# A nanobody on the helical face of a YCII-related protein

A binder to this bacterial YCII-related domain-containing protein faced a mixed, largely helical surface, with nonpolar side chains lying among charged ones. The chemical problem was to bury the former without stripping the latter of water and leaving them unpaired.

Target sequence: MKYLLLVYHNEEAFAKMSEAVRSDMLAESIRLCHELHATGQYVHASPLQPTSTATCVHVRHGTRSITDGPFIETREQLAGYFLIDARDLDDAIAVAGRIPGARIGTVEIRPVRTVPALPNE

Starting nanobody: EVQLLESGGGLVQPGGSLRLSCAASGRSIIIYDLAWFRQAPGKERELVSEIGVIFTTKYADSVKGRFTISRDNSKNTLYLQMNSLKPEDTAVYYCNADLDFYLDRREYWGQGTLVTVSS

Here is the predicted structure of the unmutated complex.
Amino acid sequence: MKYLLLVYHNEEAFAKMSEAVRSDMLAESIRLCHELHATGQYVHASPLQPTSTATCVHVRHGTRSITDGPFIETREQLAGYFLIDARDLDDAIAVAGRIPGARIGTVEIRPVRTVPALPNE
Amino acid sequence: EVQLLESGGGLVQPGGSLRLSCAASGRSIIIYDLAWFRQAPGKERELVSEIGVIFTTKYADSVKGRFTISRDNSKNTLYLQMNSLKPEDTAVYYCNADLDFYLDRREYWGQGTLVTVSS
């Protein structure tokens, strides 16, 4: 069953970490991806650029508006994701606990809905 | 910071084989996308092959089926196996490491190794 693991952290705090610490966290995340790939659980994962690069689109009554930045202010910001194939939620929780971002922020786990009409990869 | 050192270039006859190596130091290559580029005299530097952090590979059409890229993260080394070499493969071959790191793209190059294919 597919689960989306949404990784949140405080961007200001993350930016204040040393480059070495951030690079070590990235390396740890990549090792986790290799392990998931070896067990057939890896689908996709990526860190995201900061919220300063975000663009929001809103359409009402056929009128489009576009704003820069995230649509709301939050204590923790979406910073990356893992898409995995896990046996169950307990397996997904175990994977989420291994994500370095879980130690400095939060990993939200969402089961992915199956929609047969969607294009396959 | 990562430092890259290529080796394995040389003179070879058409149809021959060479294996290029790129030894990295200073930092583990595990976080970098890695690539081989080449530059022939009078030409622009061109991508030969690339290998991602999860081993996804791409090849230039001109080398597909003849060249094989690989990485060994435990040895901190990138490889290019070059088979069925042709005179048009003659170039300086460069190792490249690339990281898109939080709005800060980090790109590193080796100094190159010369491959000459001639009869």
């Amino acid at each position: 069953m597919k689960y989306l693991l949404l990784v949140y952290h405080n961007e200001e705090a993350f930016a204040k970490m040393s480059e070495a610490v951030r690079s070590d966290m990235l390396a740890e995340s990549i090792r986790l991806c290799h392990e998931l790939h070896a067990t057939g659980q890896y689908v996709h994962a990526s860190p995201l650029q900061p919220t300063s690069t975000a663009t929001c689109v809103h359409v009402r009554h056929g009128t489009r508006s576009i704003t820069d930045g995230p649509f709301i202010e939050t204590r923790e910001q979406l910073a990356g994701y893992f898409l995995i194939d896990a046996r169950d939620l307990d397996d997904a929780i175990a994977v989420a606990g291994r994500i370095p971002g879980a130690r400095i922020g939060t990993v939200e786990i969402r089961p992915v809905r199956t929609v047969p009409a969607l294009p396959n990869e | 910071e990562v430092q890259l050192l290529e080796s394995g270039g040389g003179l070879v006859q058409p149809g021959g084989s060479l294996r290029l190596s790129c030894a990295a130091s200073g930092r583990s290559i595990i976080i970098y996308d890695l690539a081989w580029f080449r530059q022939a005299p009078g030409k622009e530097r061109e991508l030969v092959s690339e290998i991602g952090v999860i081993f996804t590979t791409k090849y230039a059409d001109s080398v597909k089926g003849r060249f094989t890229i690989s990485r060994d993260n435990s040895k901190n080394t990138l490889y290019l196996q070059m088979n069925s070499l042709k005179p048009e493969d003659t170039a300086v071959y460069y190792c490249n490491a690339d990281l898109d790191f939080y709005l800060d793209r980090r790109e590193y190059w080796g100094q190159g190794t010369l491959v000459t294919v001639s009869s």

Nothing was measured in a lab: the structures were computed, and each effect was judged from the predicted interface. Numbering runs sequentially along each chain and follows no antibody scheme. Each round made swaps in the template, the best nanobody so far. Residues belong to the nanobody unless assigned to the target.

## The three CDR loops

Round 1 combined I30D in CDR1, I54S in CDR2 and L103F in CDR3. I30 had packed against target A27, I30 and R31, and I54 against target Y42. L103 had touched target P50 and T53, with a backbone hydrogen bond to target Q49. The variant was predicted to bind far more weakly. It had no reliable pose, but turning nonpolar contact residues polar was a plausible cause.

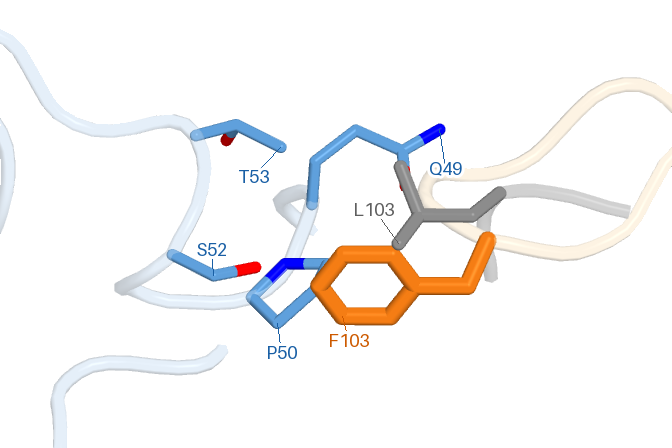
L103F, laid onto the template's pose, near target Q49, P50 and T53, with the old side chain gray, the new one orange and target residues blue. These views use one predicted model apiece and draw its polar contacts as dashes; the discussion ignores those that don't recur across predictions.

Round 2 tried F101N in CDR3, where phenylalanine had rested against target R22. The modelled interface improved, and this became the template. N101 found no lasting partner, but I54 gained target C33 and L103 gained target F14 and A15. Hydrogen bonds to target Q49 disappeared, as did Y102's contact with target F14. The benefit may have come from the loops resettling.

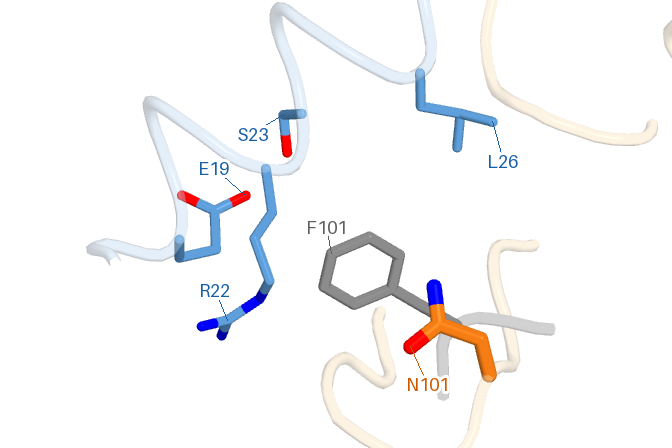
F101N near target E19, R22, S23 and L26.

Round 3 made I30L and V53P and reversed the previous swap with N101F. I30 had touched target A27, I30 and H34; V53, in CDR2, had packed on target I30 and hydrogen-bonded through its backbone to target H34; N101 had been unengaged. The combination was predicted to bind more tightly and was carried forward.

L30 traded target H34 for R31, while P53 preserved valine's contacts, perhaps with a stiffer loop. F101 now lay among target F14, R22, L26 and P47, a largely nonpolar pocket suited to a ring. Y102 gained target F14, A15 and a hydrogen bond to the target's E11 backbone. Since phenylalanine had done less in the starting design, its fit probably depended on the accompanying swaps.

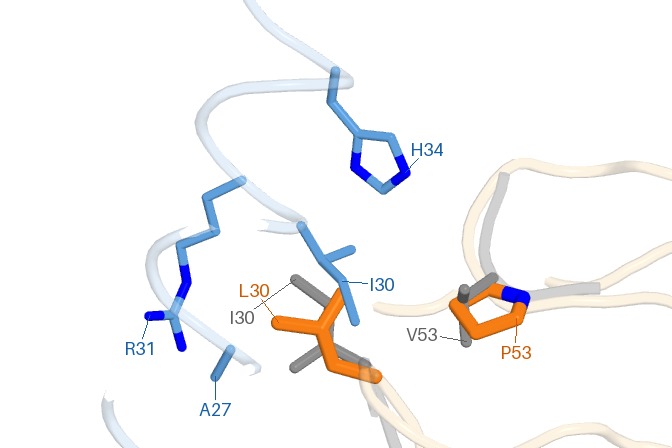
I30L and V53P beside target A27, I30, R31 and H34.

Round 4 introduced F55L in CDR2 with L103G and R106K in CDR3. F55 had packed on target H34, L103 on target A15 and R22, and R106 had formed a salt bridge with target E19. The swaps were predicted to destabilize the complex greatly. L55 kept its contact and K106 the salt bridge, but G103 touched nothing consistently and Y102 lost target E11 and A15. Glycine may have loosened CDR3, though it was not tested alone.

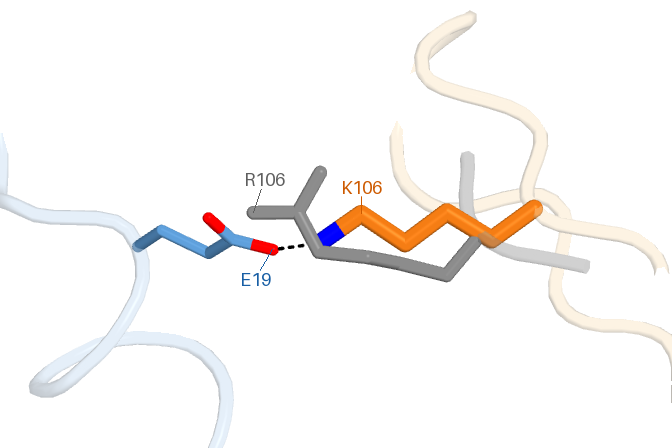
R106K beside target E19.

## The CDR3 tip and the CDR2 edge

Round 5 tested Y102N. The tyrosine had packed against target E11, F14, A15 and P50 and hydrogen-bonded to the target's E11 backbone. Asparagine was predicted to weaken binding. It retained only target P50, and F101 lost target P47. New hydrogen bonds from D100 and L103 to target Q49 apparently could not replace the ring's reach and broad surface.

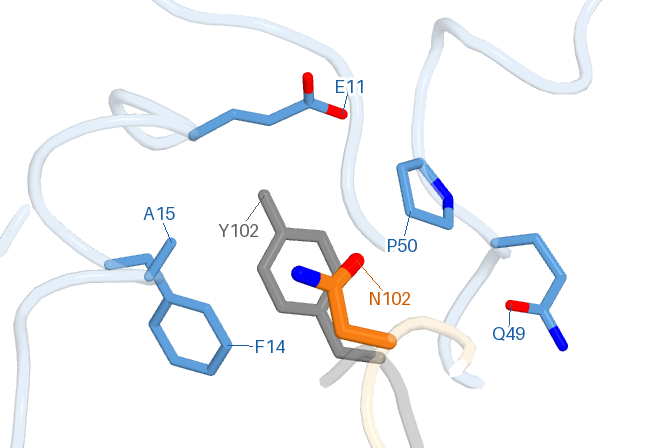
Y102N among target E11, F14, A15, Q49 and P50.

Round 6 paired F55V with T56S in CDR2. F55 had leaned on target H34, while T56 had no steady partner. The pair came out ahead in the prediction and entered the template. V55 packed on target H37, S56 stayed free, and D100 regained its hydrogen bond to target Q49. A compact, branched side chain may have seated this edge better, although the serine could also have contributed.

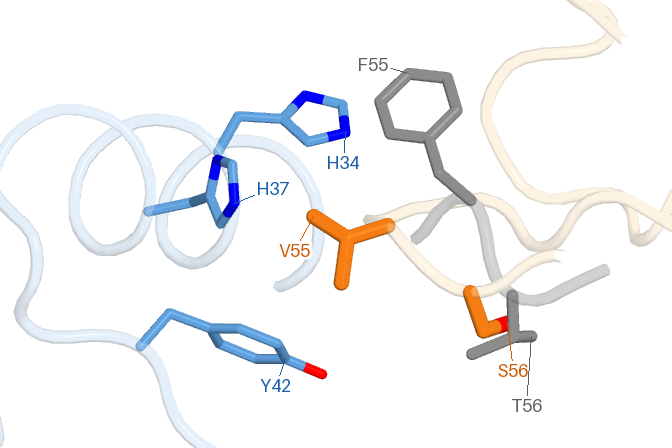
F55V and T56S near target H34, H37 and Y42.

Round 7 brought together I31P, I54L and D104S. I31, in CDR1, had covered target S23, L26, A27 and I30; I54 had touched target C33 and Y42; and D104, in CDR3, had formed a salt bridge with target R22. The modelled interface deteriorated sharply, leaving no dependable pose. Altered packing and the removal of a charge were both possible causes.

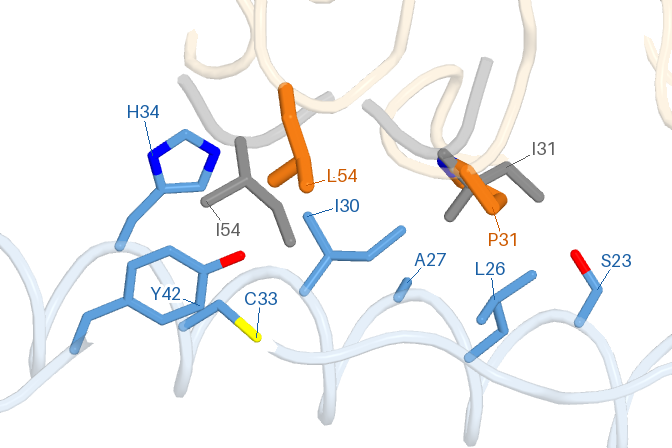
I31P and I54L near target S23, L26, A27, I30, C33 and Y42.

Round 8 made V55L, L99Q and Y102L. V55 had touched target H37, L99 in CDR3 had only grazed target L26, and Y102 had linked the target's E11 backbone with F14, A15 and P50. Predicted binding was much weaker, and no convincing pose emerged. Leucine lacks tyrosine's ring and hydroxyl, so the result agreed with round 5 without isolating position 102.

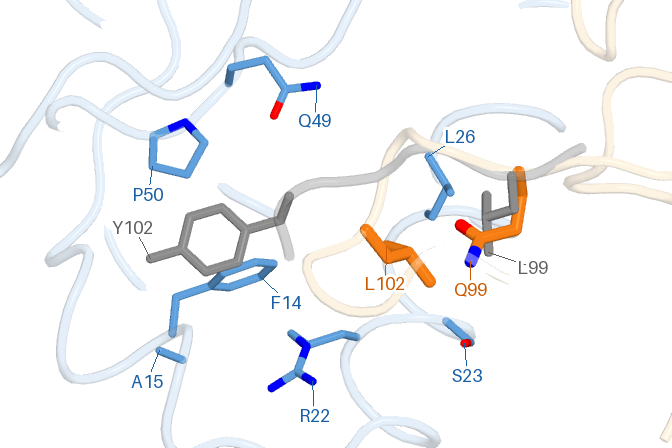
Y102L and L99Q near target F14, A15, R22, L26 and P50.

Round 9 combined I31L, F101W and D104W. I31 had spanned target S23, L26, A27 and I30, F101 had occupied its pocket, and D104 had paired with target R22. This variant fell far behind in the prediction. W101 kept the pocket contacts, but L31 lost target I30. W104 packed on and hydrogen-bonded to target E19, which lost its salt bridge with R27 in CDR1. Added bulk may have been poor compensation for the lost charge pairs.

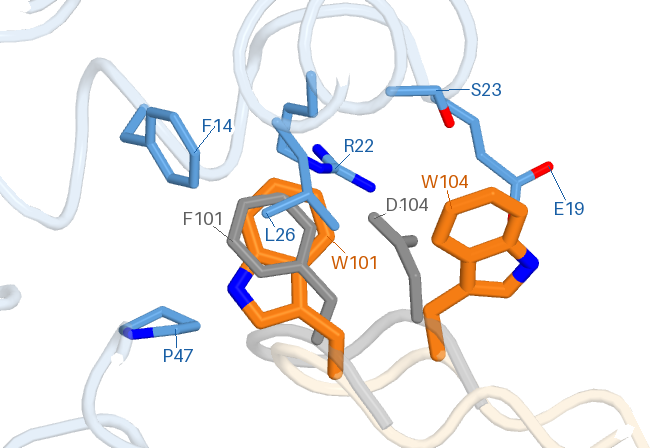
F101W and D104W near target F14, E19, R22, L26 and P47.

Round 10 tested V55I, lengthening the side chain that had touched target H37. Predicted binding was essentially unchanged, and the template kept valine. I55 reached target Y42 as well as H37, suggesting that this edge had room for an extra carbon but little use for it.

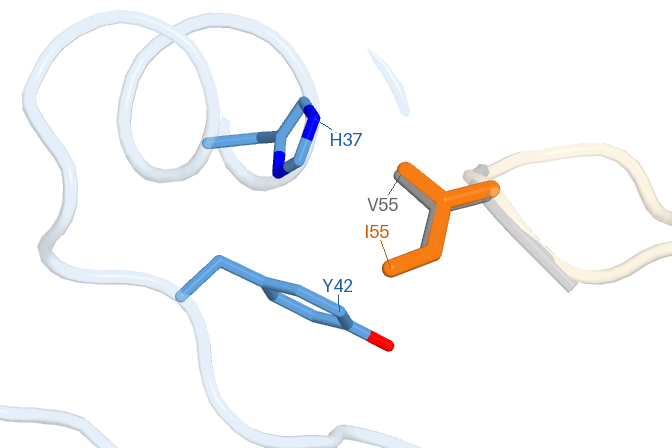
V55I beside target H37 and Y42.

## The aromatic pocket and nearby charges

Round 11 made R27T, I54F and F101Y. R27 had paired with target E19, I54 had packed on target C33 and Y42, and F101 on target F14, R22, L26 and P47. The set was predicted to weaken binding greatly. Y101 retained those neighbours, but T27 made no stable contact, F54 lost target Y42, and V55 lost target H37. The missing salt bridge, a crowded CDR2 or a poorly accommodated hydroxyl could each have mattered.

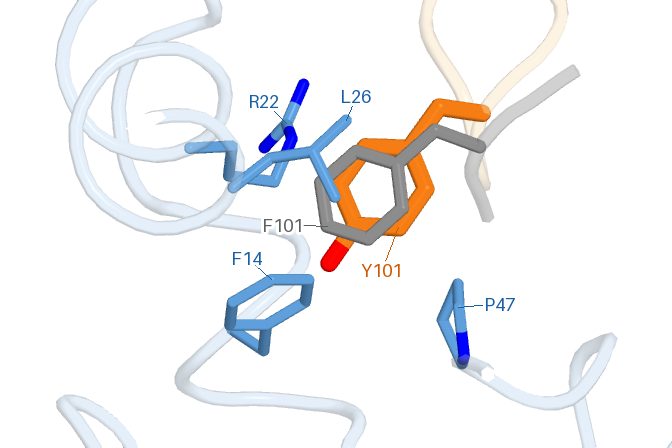
F101Y among target F14, R22, L26 and P47.

Round 12 changed both CDR3 rings through F101W and Y102R. F101 had filled the pocket, with Y102 alongside on target E11, F14, A15 and P50. The modelled complex was strongly destabilized. W101 again kept its neighbours, and the loop gained backbone hydrogen bonds to target Q49. However, R102 lost target E11 and P50 and brought positive charge near target R22, which lost its salt bridge with D104. Repulsion was a likely contributor.

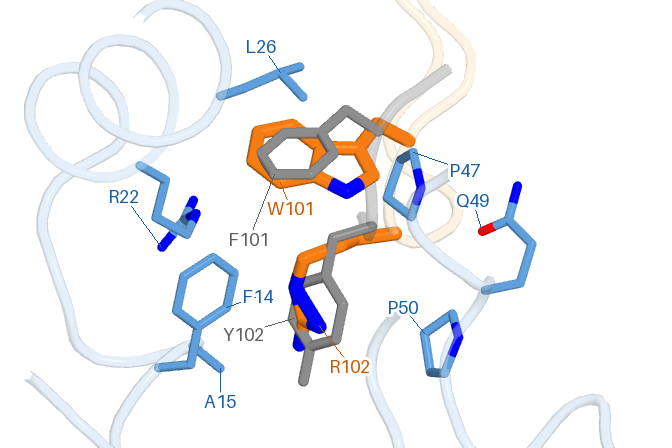
Y102R and F101W near target F14, A15, R22, L26, Q49 and P50.

Round 13 joined P53Q with D104Y. P53 had packed on target I30 with a backbone hydrogen bond to target H34, and D104 had paired with target R22. The variant was predicted to bind much more weakly. Q53 preserved proline's contacts, whereas Y104 merely brushed target R22 and R27 lost target E19. As in round 9, a ring at 104 coincided with broken salt bridges, though losing proline's rigidity may also have counted.

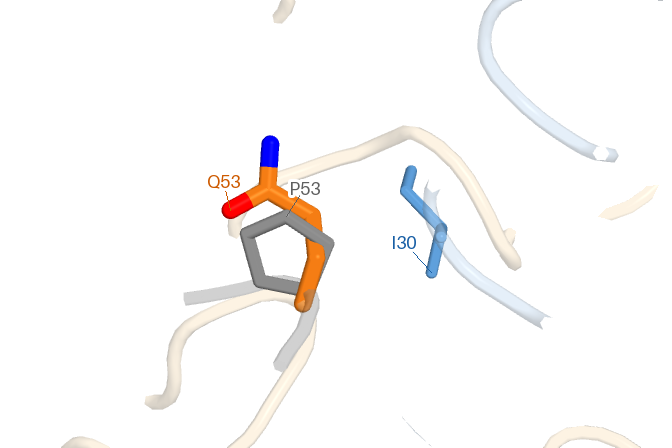
P53Q beside target I30.

## CDR1 and CDR2 along the target helix

Round 14 tried I54M, replacing the isoleucine against target C33 and Y42. The modelled interface deteriorated. Methionine kept both contacts and added target H34, but V55 lost target H37 and D100 its bond to target Q49. The longer, more flexible chain probably seated CDR2 less well.

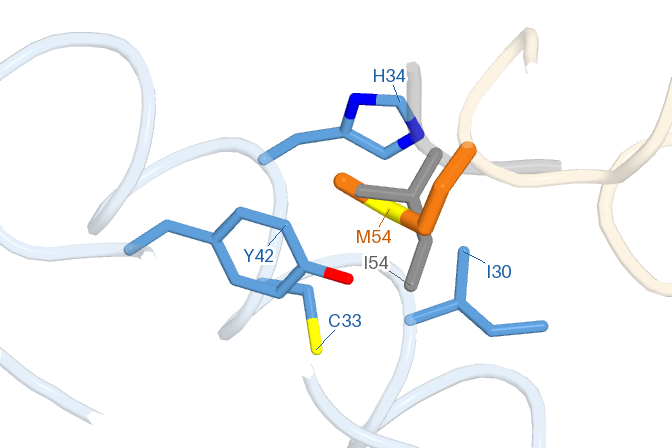
I54M among target I30, C33, H34 and Y42.

Round 15 repeated I31P and I54L, this time retaining D104. The isoleucines had covered target S23, L26, A27 and I30, and target C33 and Y42, respectively. The pair came out far behind in the prediction, without a trustworthy pose. D104S was therefore not needed to explain round 7. Proline may have distorted CDR1, or leucine's different branching may have fitted CDR2 poorly.

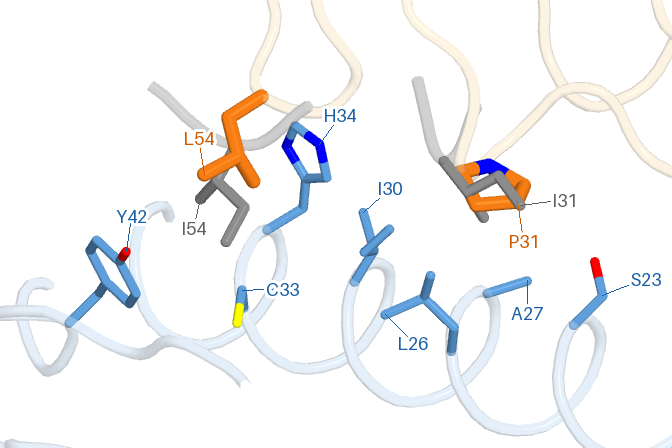
I31P and I54L near target S23, L26, A27, I30, C33 and Y42.

Round 16 introduced L30Y, V55T and L99R. L30 had packed on target A27 and I30, V55 on target H37, and L99 had scarcely reached target L26. The swaps were predicted to destabilize the complex severely. Y30 and T55 kept their contacts, while R99 added a salt bridge to target E19 and a hydrogen bond to target S23. These contacts did not explain the decline.

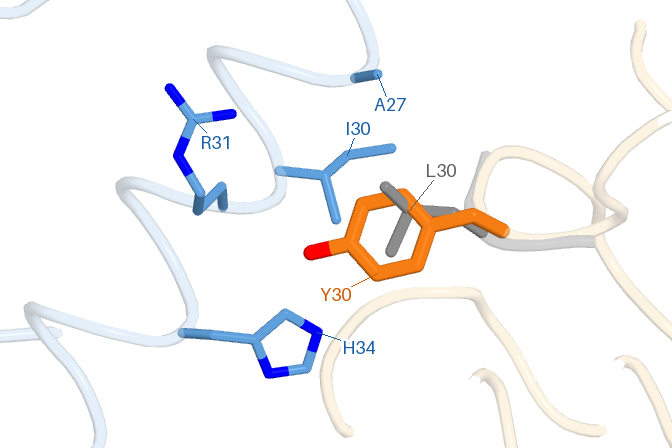
L30Y near target A27, I30, R31 and H34.

Round 17 combined I54V and V55I, where I54 had touched target C33 and Y42 and V55 target H37. The prediction stayed about level, so the template stood. V54 retained its partners and I55 added target Y42, while D100 lost its bond to target Q49. That bond seemed dispensable, and either β-branched aliphatic residue, valine or isoleucine, appeared to fit here.

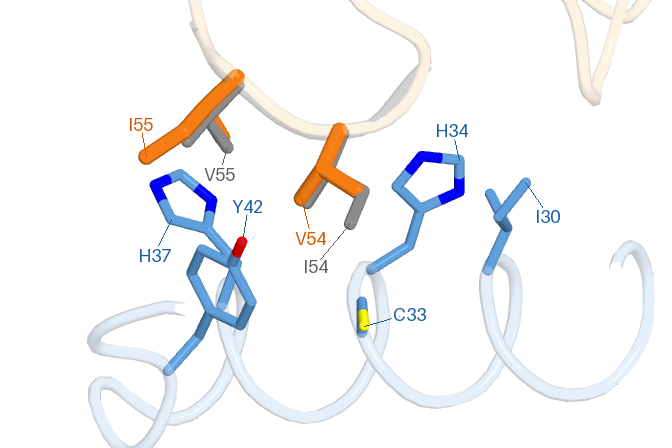
I54V and V55I near target C33, H34, H37 and Y42.

Round 18 made I31M, F101R and D104T. I31 had lain along target S23, L26, A27 and I30, F101 in the pocket, and D104 against target R22. Predicted binding weakened drastically, and no pose was credible. Adding positive charge near target R22 while removing its acidic partner was a plausible cause, inseparable from the CDR1 swap.

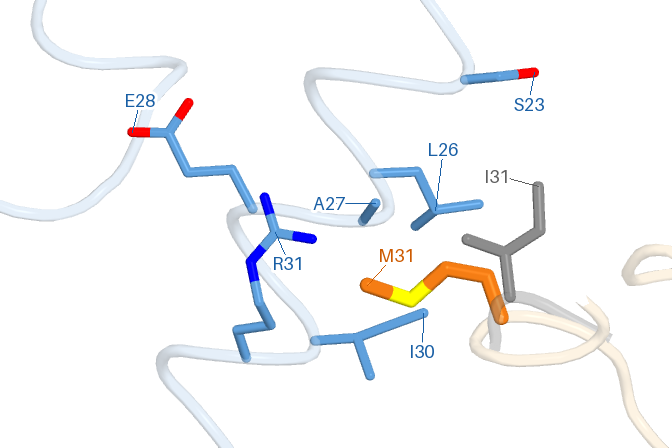
I31M, laid onto the template's pose, near target S23, L26, A27, I30 and R31.

## What the target asks of a binder

The best design came from round 6. It differed from the start by I30L, V53P, F55V and T56S and was predicted to bind far more tightly, in a confidently modelled pose.

Final nanobody: EVQLLESGGGLVQPGGSLRLSCAASGRSILIYDLAWFRQAPGKERELVSEIGPIVSTKYADSVKGRFTISRDNSKNTLYLQMNSLKPEDTAVYYCNADLDFYLDRREYWGQGTLVTVSS

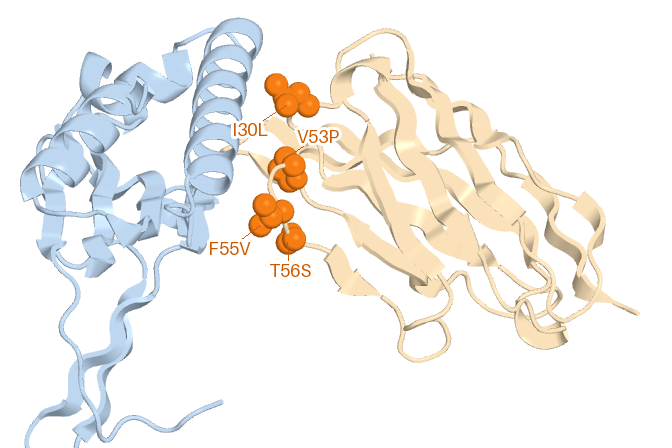
The final complex, with the target pale blue, the nanobody pale orange and side chains differing from the start as orange spheres.

The predictions favored aliphatic packing along the target helix: L30 and I31 over target S23 to I30, P53 by target I30 and H34, and valine or isoleucine at 54 and 55 against target C33, H37 and Y42. In CDR3 they favored Y102 reaching the target's E11 backbone and, in the final setting, F101 among target F14, R22, L26 and P47. Complementary charges completed the interface, with R27 facing target E19 and D104 facing target R22.

Single swaps argued against methionine at 54 and asparagine at 102. Combined swaps argued, less specifically, against proline at 31, glycine at 103, larger rings at 101, uncharged residues at 104 and positive charge near target R22. Extra contacts alone did not ensure tighter predicted binding; side-chain shape and the preservation of neighbouring interactions appeared to matter more.